# Minibinder design against methylated-DNA--[protein]-cysteine S-methyltransferase

The target was methylated-DNA--[protein]-cysteine S-methyltransferase.

Target sequence: MSTNPDFFDRVYQVVEAIPHGRVTTYGHIARHLGLASSARTVGWALGSAGASHLPCHRVVNRFGALTGRMKFRTPFAMEESLRSEGVTFLDDGTVDLSLHLWDPGEPDG

Starting binder sequence: SEEIISIQRRIYRLMVNFLAEAKRFYRGELNKIKGLKKAEKKTKEAYKYYMKYVNGERTQKVVDKFMDAADDFFDLLNRLARQ

Predicted starting complex, target first:
């Protein structure tokens, strides 16, 4: 058992567990970790160098919008990665959360 | 609370590190100087609100102002990368 993972490390552990072809939200991660007001701090953890090897393209905002897209090599890389995994989008450019949302608090998630 | 202070401290250290990396990466690029100065100002703003929180002004408004400065900093660095 880890004796002292900080909040950023705990965020990374959740993101590593997001299944291929699924997404989660900054808010679901924050709620799972017990910091409901911390969706913004989750975004900061995902934008740091510690997250560079993780599937951060699978984290979207509460509407399914790719608000983190500017953190990737091109503005289109996040969407391209998600589409390559079979993730579908609504007409407004958001992920279809009804099909793809993964909640880290779910038993089978 | 102590967890909020720890998170703010970690974010501030990231901002300082990102700024140092950006200054090194863009060394000699005259079109980046103004943006780097703006980003540095945001690190000073974040530190100000971090210290307000540490010193007892522990309100959601102070937390929000810290995060606003941090988010503005990130946006400024993204704009630099797109130039």
């Amino acid at each position: 058992m880890s004796t002292n993972p900080d909040f950023f490390d705990r965020v990374y552990q959740v993101v590593e567990a997001i299944p291929h072809g699924r997404v989660t939200t900054y808010g679901h991660i924050a709620r799972h970790l017990g910091l409901a007001s911390s969706a913004r701090t989750v975004g900061w953890a995902l934008g740091s160098a510690g997250a560079s090897h993780l599937p951060c393209h699978r984290v979207v905002n509460r509407f399914g919008a790719l608000t983190g897209r500017m953190k990737f090599r091109t503005p289109f890389a996040m969407e391209e990665s998600l589409r390559s995994e079979g993730v579908t989008f609504l007409d407004d450019g958001t992920v279809d959360l009804s099909l793809h949302l993964w909640d880290p608090g779910e038993p089978d998630g | 609370s102590e967890e909020i202070i720890s998170i703010q401290r970690r974010i501030y250290r990231l901002m300082v590190n990102f700024l140092a990396e950006a200054k090194r990466f863009y060394r000699g690029e005259l079109n980046k100087i103004k943006g780097l100065k703006k980003a540095e100002k945001k690190t000073k703003e974040a530190y100000k609100y971090y210290m307000k929180y540490v010193n007892g002004e522990r309100t959601q408004k102070v937390v929000d102002k810290f995060m606003d400065a941090a988010d503005d900093f990130f946006d400024l660095l993204n704009r630099l990368a797109r130039q």

All structures and binding outcomes described here were computed predictions, with no experimental measurements behind them.

Round 1. Introduced into the starting binder, Arg10Lys was a predicted setback for binding. The change kept a positive charge on helix 1 but replaced the broad guanidinium group with a compact amine. Neither version could be placed reliably on the target, so no contact explained the difference. The starting design remained the reference, meaning the best design so far and the basis for the next change.

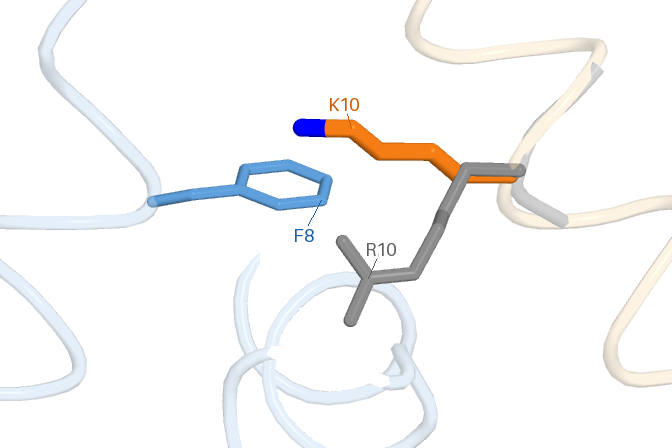
Arg10Lys near target Phe8, with the old binder laid onto the new pose, the old side chain in gray, the new one in orange and the target in blue. Here and below, any dashes link polar atoms that lie close in one sampled model; the description keeps to bonds found in a majority of the models.

Round 2. Asn78Asp probably left the binder holding the target less tightly, according to the prediction. It put a negative charge on helix 3 in place of a neutral amide of similar size. The binding geometry was uncertain both before and after, which left the cause open, and the change was dropped.

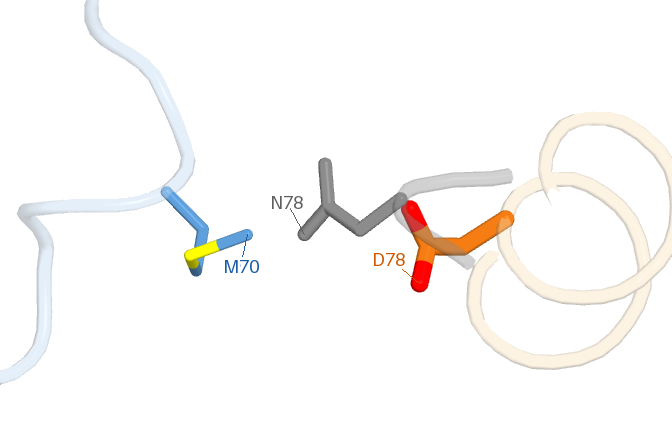
Asn78Asp on the binder, shown with target Met70.

Round 3. Met67Glu left the binder's computed hold on the target looser than that of the reference. A flexible, hydrophobic side chain on helix 3 became an acidic one, but there was again no dependable pose from which to read the effect. The binder kept Met67.

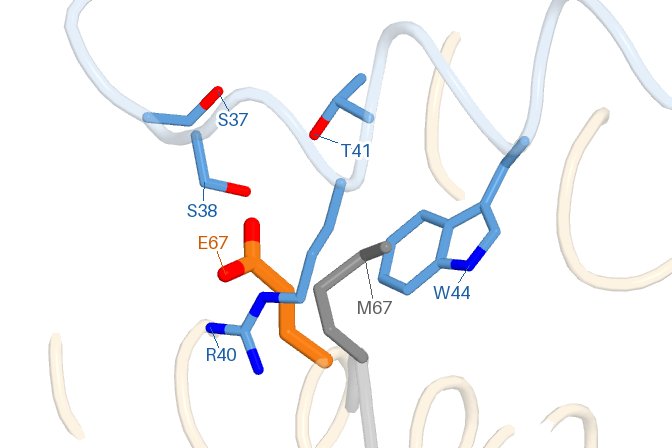
Met67Glu with target Ser37, Ser38, Arg40, Thr41 and Trp44.

Round 4. As a variant of the reference, Asn78Ile was predicted to be a stronger binder. The design now took up a credible pose, although binder Ile78 itself made no lasting contact with the target. Isoleucine generally suits a helix better than asparagine or aspartate, so it may have helped indirectly by steadying helix 3. This variant became the reference.

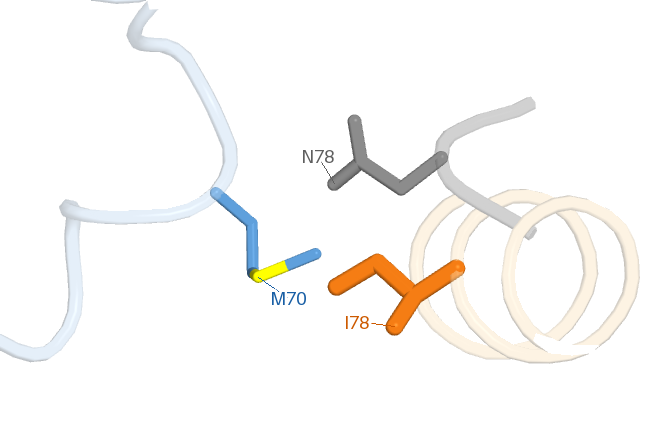
Asn78Ile on the binder, shown with target Met70.

Round 5. In this binder, Ile11Tyr was a large setback for predicted binding. On helix 1, Ile11 had rested against target Phe8 and Trp44, whereas the tyrosine variant had no reliable placement. A long aromatic side chain with a polar tip was probably too much for a space that suited compact isoleucine. The change was discarded.

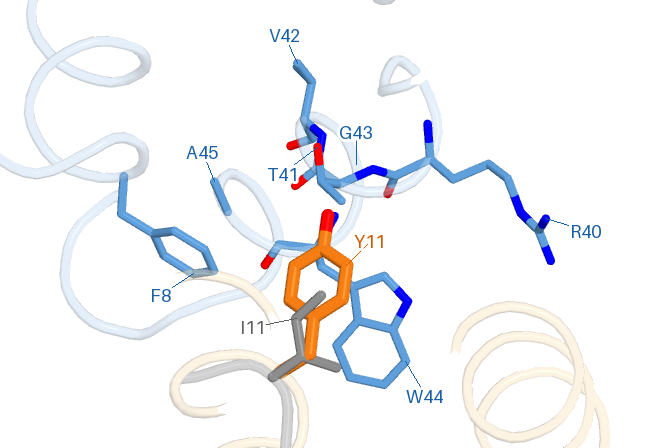
Ile11Tyr laid onto the earlier design's pose, with target Phe8 and the stretch from Arg40 to Ala45.

Round 6. Arg10Val was expected to leave the binder attached far less tightly. Binder Arg10 had formed a salt bridge with target Asp6 while lying against target Phe8, and with valine the pose became uncertain. A short, branched, uncharged side chain could not form that bridge and presumably lacked the reach to cover the ring. The reference retained arginine.

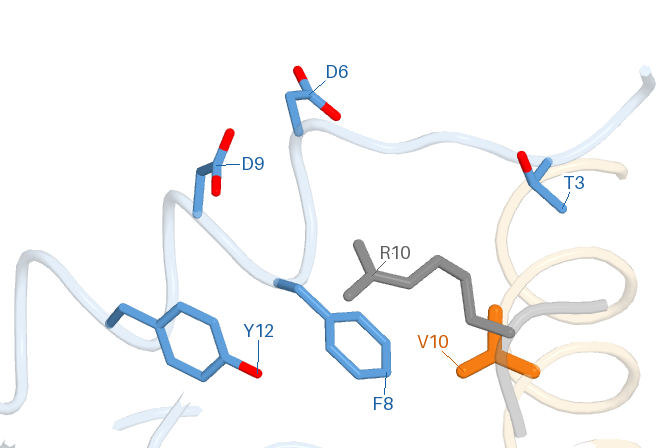
Arg10Val with target Thr3, Asp6, Phe8, Asp9 and Tyr12.

Round 7. Phe74Asn made the modelled hold on the target much tighter than that of the reference. On helix 3, Phe74 had only grazed target Trp44 and Lys71, and asparagine kept just a faint contact with Trp44. These contacts did not explain so large a gain. One possibility was that removing a bulky, poorly engaged ring let the surrounding surfaces fit better. The change was carried forward alongside Asn78Ile.

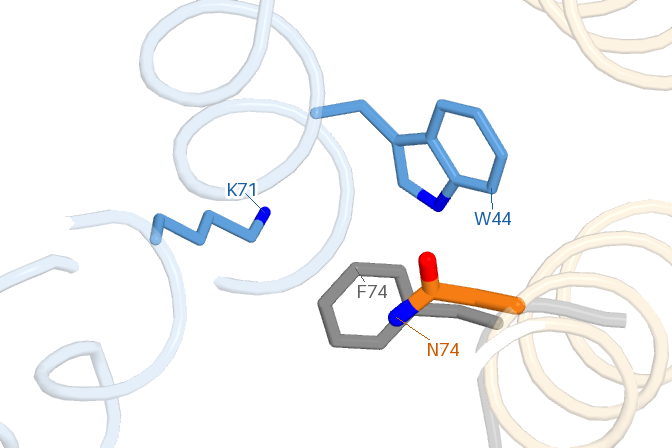
Phe74Asn with target Trp44 and Lys71.

Round 8. Built on that reference, Leu14Met was a stronger binder in the prediction. Methionine at this helix 1 position lay against target Phe8, Trp44 and Ser48, just as leucine had, while binder Asn74 now settled against Trp44. The unbranched, more flexible side chain may have adapted better to the aromatic surface and allowed helix 3 to sit closer. Leu14Met joined the reference.

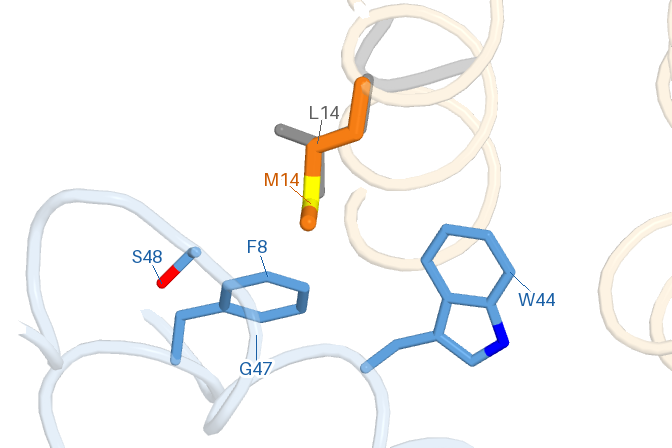
Leu14Met with target Phe8, Trp44, Gly47 and Ser48.

Round 9. Introduced into this binder, Asp64Trp was a major setback for computed binding. Asp64, on helix 3, had made only glancing contact with target Arg40, yet the tryptophan variant could no longer be placed with confidence. The large indole may have crowded the edge of the interface, or the loss of a negative charge near the arginine may have mattered. This round could not separate the two effects, and Asp64 stayed.

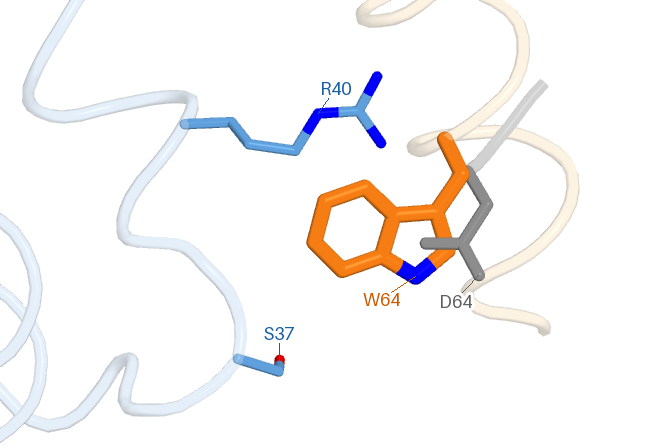
Asp64Trp laid onto the earlier design's pose, with target Ser37 and Arg40.

Round 10. Arg10Lys, tried on the current reference, probably left predicted binding about as tight as before. Lysine reproduced both the salt bridge to target Asp6 and the packing against target Phe8. Taken with the valine result, this suggested that a long, positively charged side chain was what counted in this pose. The same change had been unfavorable in the starting design, which had no settled pose, so its effect appeared to depend on the rest of the binder. The reference kept Arg10.

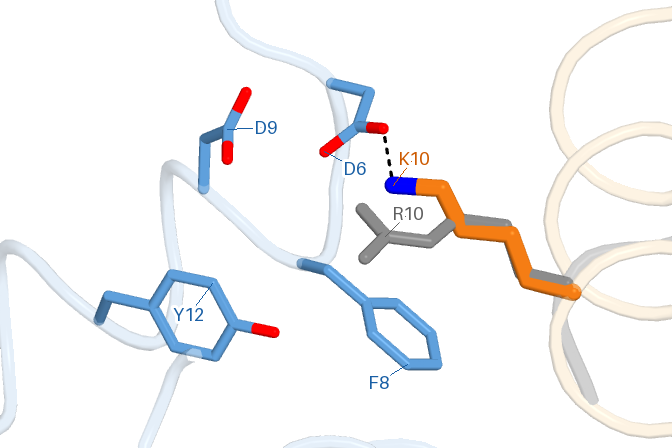
Arg10Lys with target Asp6, Phe8, Asp9 and Tyr12.

Round 11. Ala70Phe left the predicted grip on the target far looser than that of the reference. The methyl group of binder Ala70, on helix 3, had sat directly against target Trp44, and with phenylalanine no trustworthy pose emerged. The helix probably passed too close to the indole to admit another ring, even a hydrophobic one. Alanine was retained.

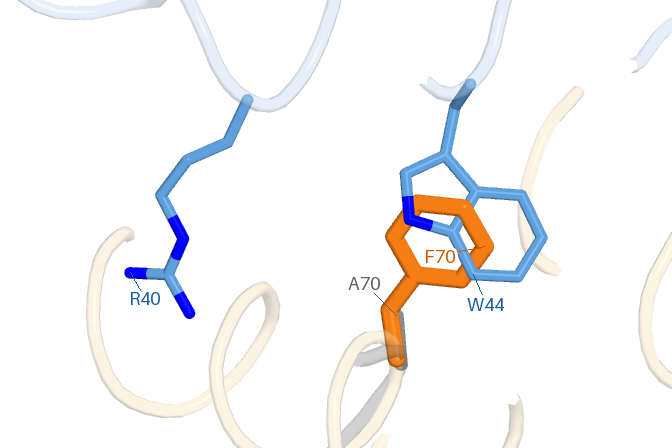
Ala70Phe laid onto the earlier design's pose, with target Arg40 and Trp44.

Round 12. As a variant of the reference, Asp71Trp was modelled as a much weaker binder. On helix 3, Asp71 had made a salt bridge with target Arg40 and a hydrogen bond to target Trp44. Tryptophan exchanged these for packing against target Gly43 and Trp44, and the binder shifted. Binder Met67 gained contact with Trp44 but lost its backbone hydrogen bond to Arg40, while binder Ile7 and Met14 parted from target Thr41 and Ser48, respectively. The added nonpolar contact apparently could not replace the polar interactions that had helped position the helix. The change was not kept.

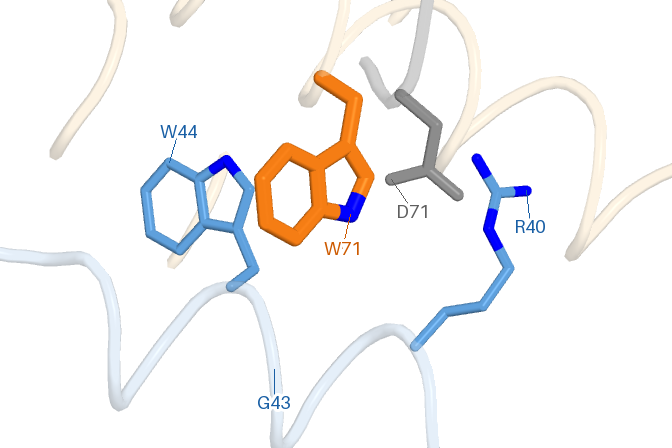
Asp71Trp with target Arg40, Gly43 and Trp44.

Round 13. Placed in this binder, Met14Ile was a severe setback for expected binding. Methionine had spanned target Phe8, Trp44 and Ser48, but isoleucine reached only Trp44. Other contacts rearranged as well. Binder Ile11 met target Phe8, binder Met67 met target Trp44, and binder Ala70 gained a backbone hydrogen bond to that tryptophan. In exchange, binder Ile7 and Met67 both lost target Thr41, and Met67 lost its backbone hydrogen bond to target Arg40. Since leucine had covered the same target residues as methionine, isoleucine's branching next to the backbone was a likely cause. Met14 stayed.

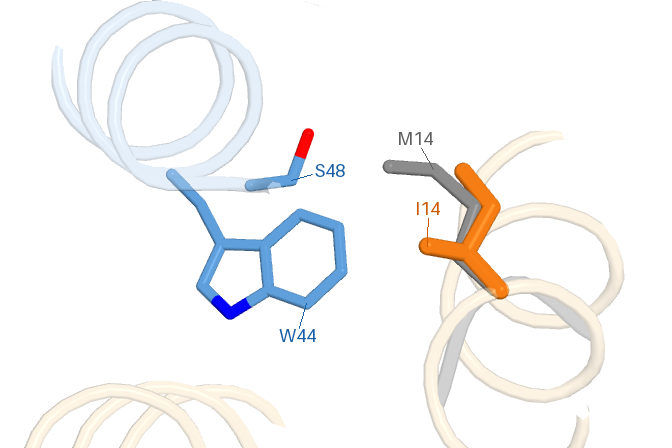
Met14Ile with target Trp44 and Ser48, the old binder laid onto the new pose.

Round 14. Asp68Ala was predicted to leave the binder bound less tightly. Asp68, on helix 3, had formed a salt bridge with target Arg40, whereas alanine made no persistent contact. The backbone hydrogen bond between binder Met67 and Arg40 also disappeared, as did the packing of binder Asn74 against target Trp44. The acid thus seemed to help seat a longer stretch of the helix, a role that binder Asp71 did not fully cover alone. The reference was unchanged.

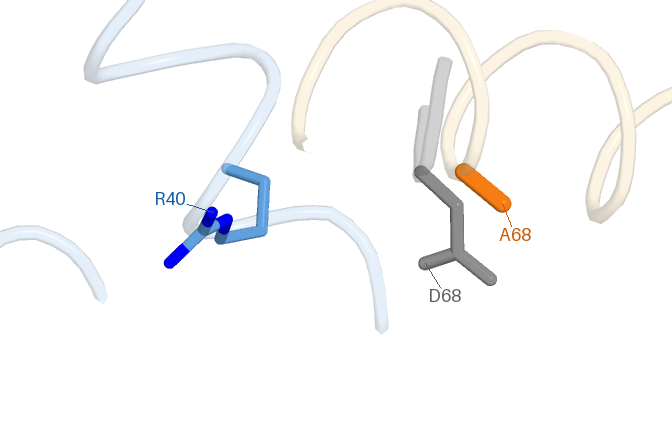
Asp68Ala with target Arg40.

Round 15. Met15Ala left the computed hold far looser than that of the reference. Met15 had extended from helix 1 to target Trp44, and cutting it back to a methyl group left the binder without a well-defined pose. Alanine favors helices, so the loss more likely came from missing hydrophobic packing than from a poorer tendency to form a helix. Methionine was kept.

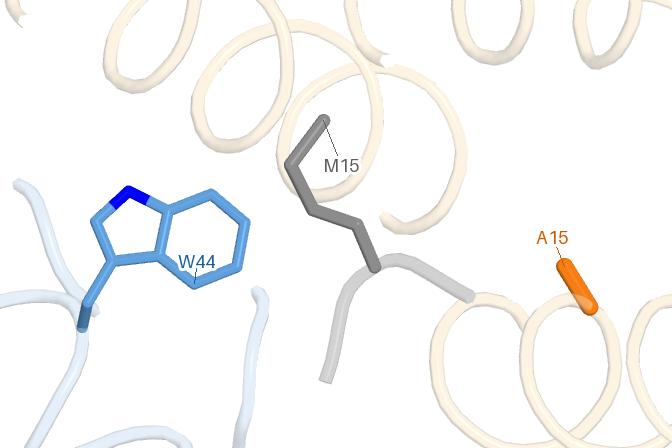
Met15Ala laid onto the earlier design's pose, with target Trp44.

Round 16. Compared with the reference, Phe18Met was predicted to be about equally effective as a binder. The ring of Phe18, on helix 1, had leaned against target Trp44, while methionine only brushed it. Close aromatic packing here therefore seemed dispensable, at least when another sizeable hydrophobic residue took its place. With no clear gain, the change was not carried forward.

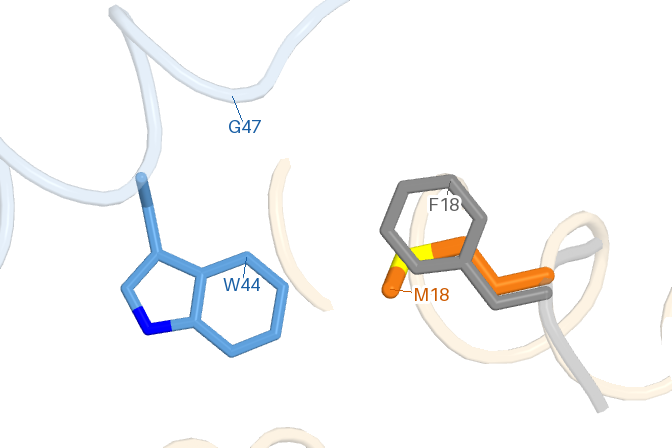
Phe18Met with target Trp44 and Gly47.

Round 17. Introduced into this binder, Met67Tyr was a large predicted setback for binding. Tyrosine preserved the backbone hydrogen bond to target Arg40 and the packing against target Arg40 and Thr41, and it added a hydrogen bond to Thr41. Farther along helix 3, however, binder Asp71 lost its hydrogen bond to target Trp44, and binder Asn74 lost its packing against the same residue. The rigid ring may have gained its local contact at the expense of the fit around the tryptophan. Met67 was retained.

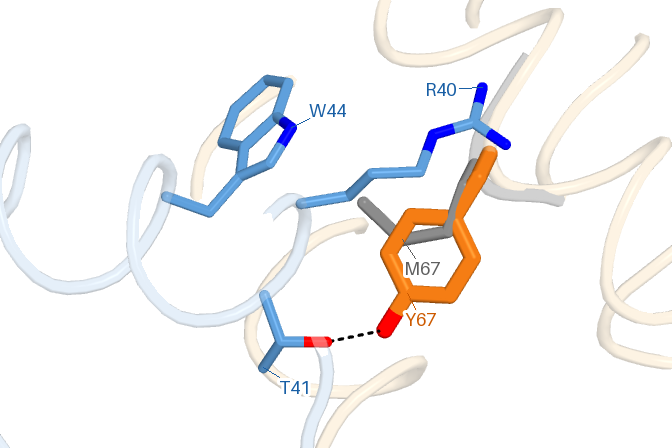
Met67Tyr with target Arg40, Thr41 and Trp44.

The best design overall was the reference established in round 8, Leu14Met + Phe74Asn + Asn78Ile. It was predicted to bind far better than the starting design, and its interface was modelled with confidence.

Final binder sequence: SEEIISIQRRIYRMMVNFLAEAKRFYRGELNKIKGLKKAEKKTKEAYKYYMKYVNGERTQKVVDKFMDAADDFNDLLIRLARQ

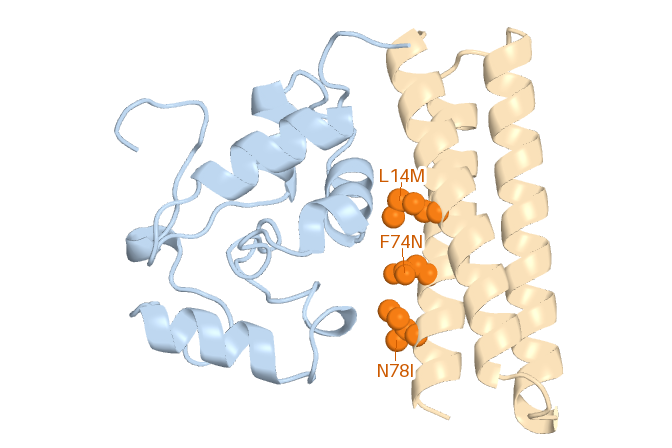
The whole final complex, with the target in pale blue, the binder in pale orange and the side chains of Leu14Met + Phe74Asn + Asn78Ile as orange spheres.

The predictions favored a binder that surrounded target Trp44 from helices 1 and 3 with closely fitted side chains. On binder helix 1, that meant compact hydrophobic Ile11, long hydrophobic Met15 and flexible Met14, which also reached target Phe8 and Ser48. Binder position 18 accepted phenylalanine or methionine. On helix 3, the preference was for small Ala70 and for asparagine over phenylalanine at position 74. Isoleucine was favored at binder position 78, apparently through an indirect effect.

Around this core, the predictions favored complementary charges. Target Arg40 was best met by acidic binder Asp68 and Asp71, with Asp71 also hydrogen bonding to Trp44 and flexible binder Met67 lying against target Arg40 and Thr41. Binder position 10 called for a long, positive side chain facing target Asp6 and Phe8, with arginine or lysine serving once the pose was established. Binder Glu3 paired with target Arg10, and binder Ile7 rested against target Phe7 and Thr41, although neither position was varied.

The predictions argued against shortening binder positions 10 and 15, placing isoleucine at 14, removing the acids that faced target Arg40, or introducing large aromatic residues at binder positions 11, 64, 67, 70 and 71. They favored preserving the combined fit around target Phe8, Arg40 and Trp44 over adding a local contact that disturbed it.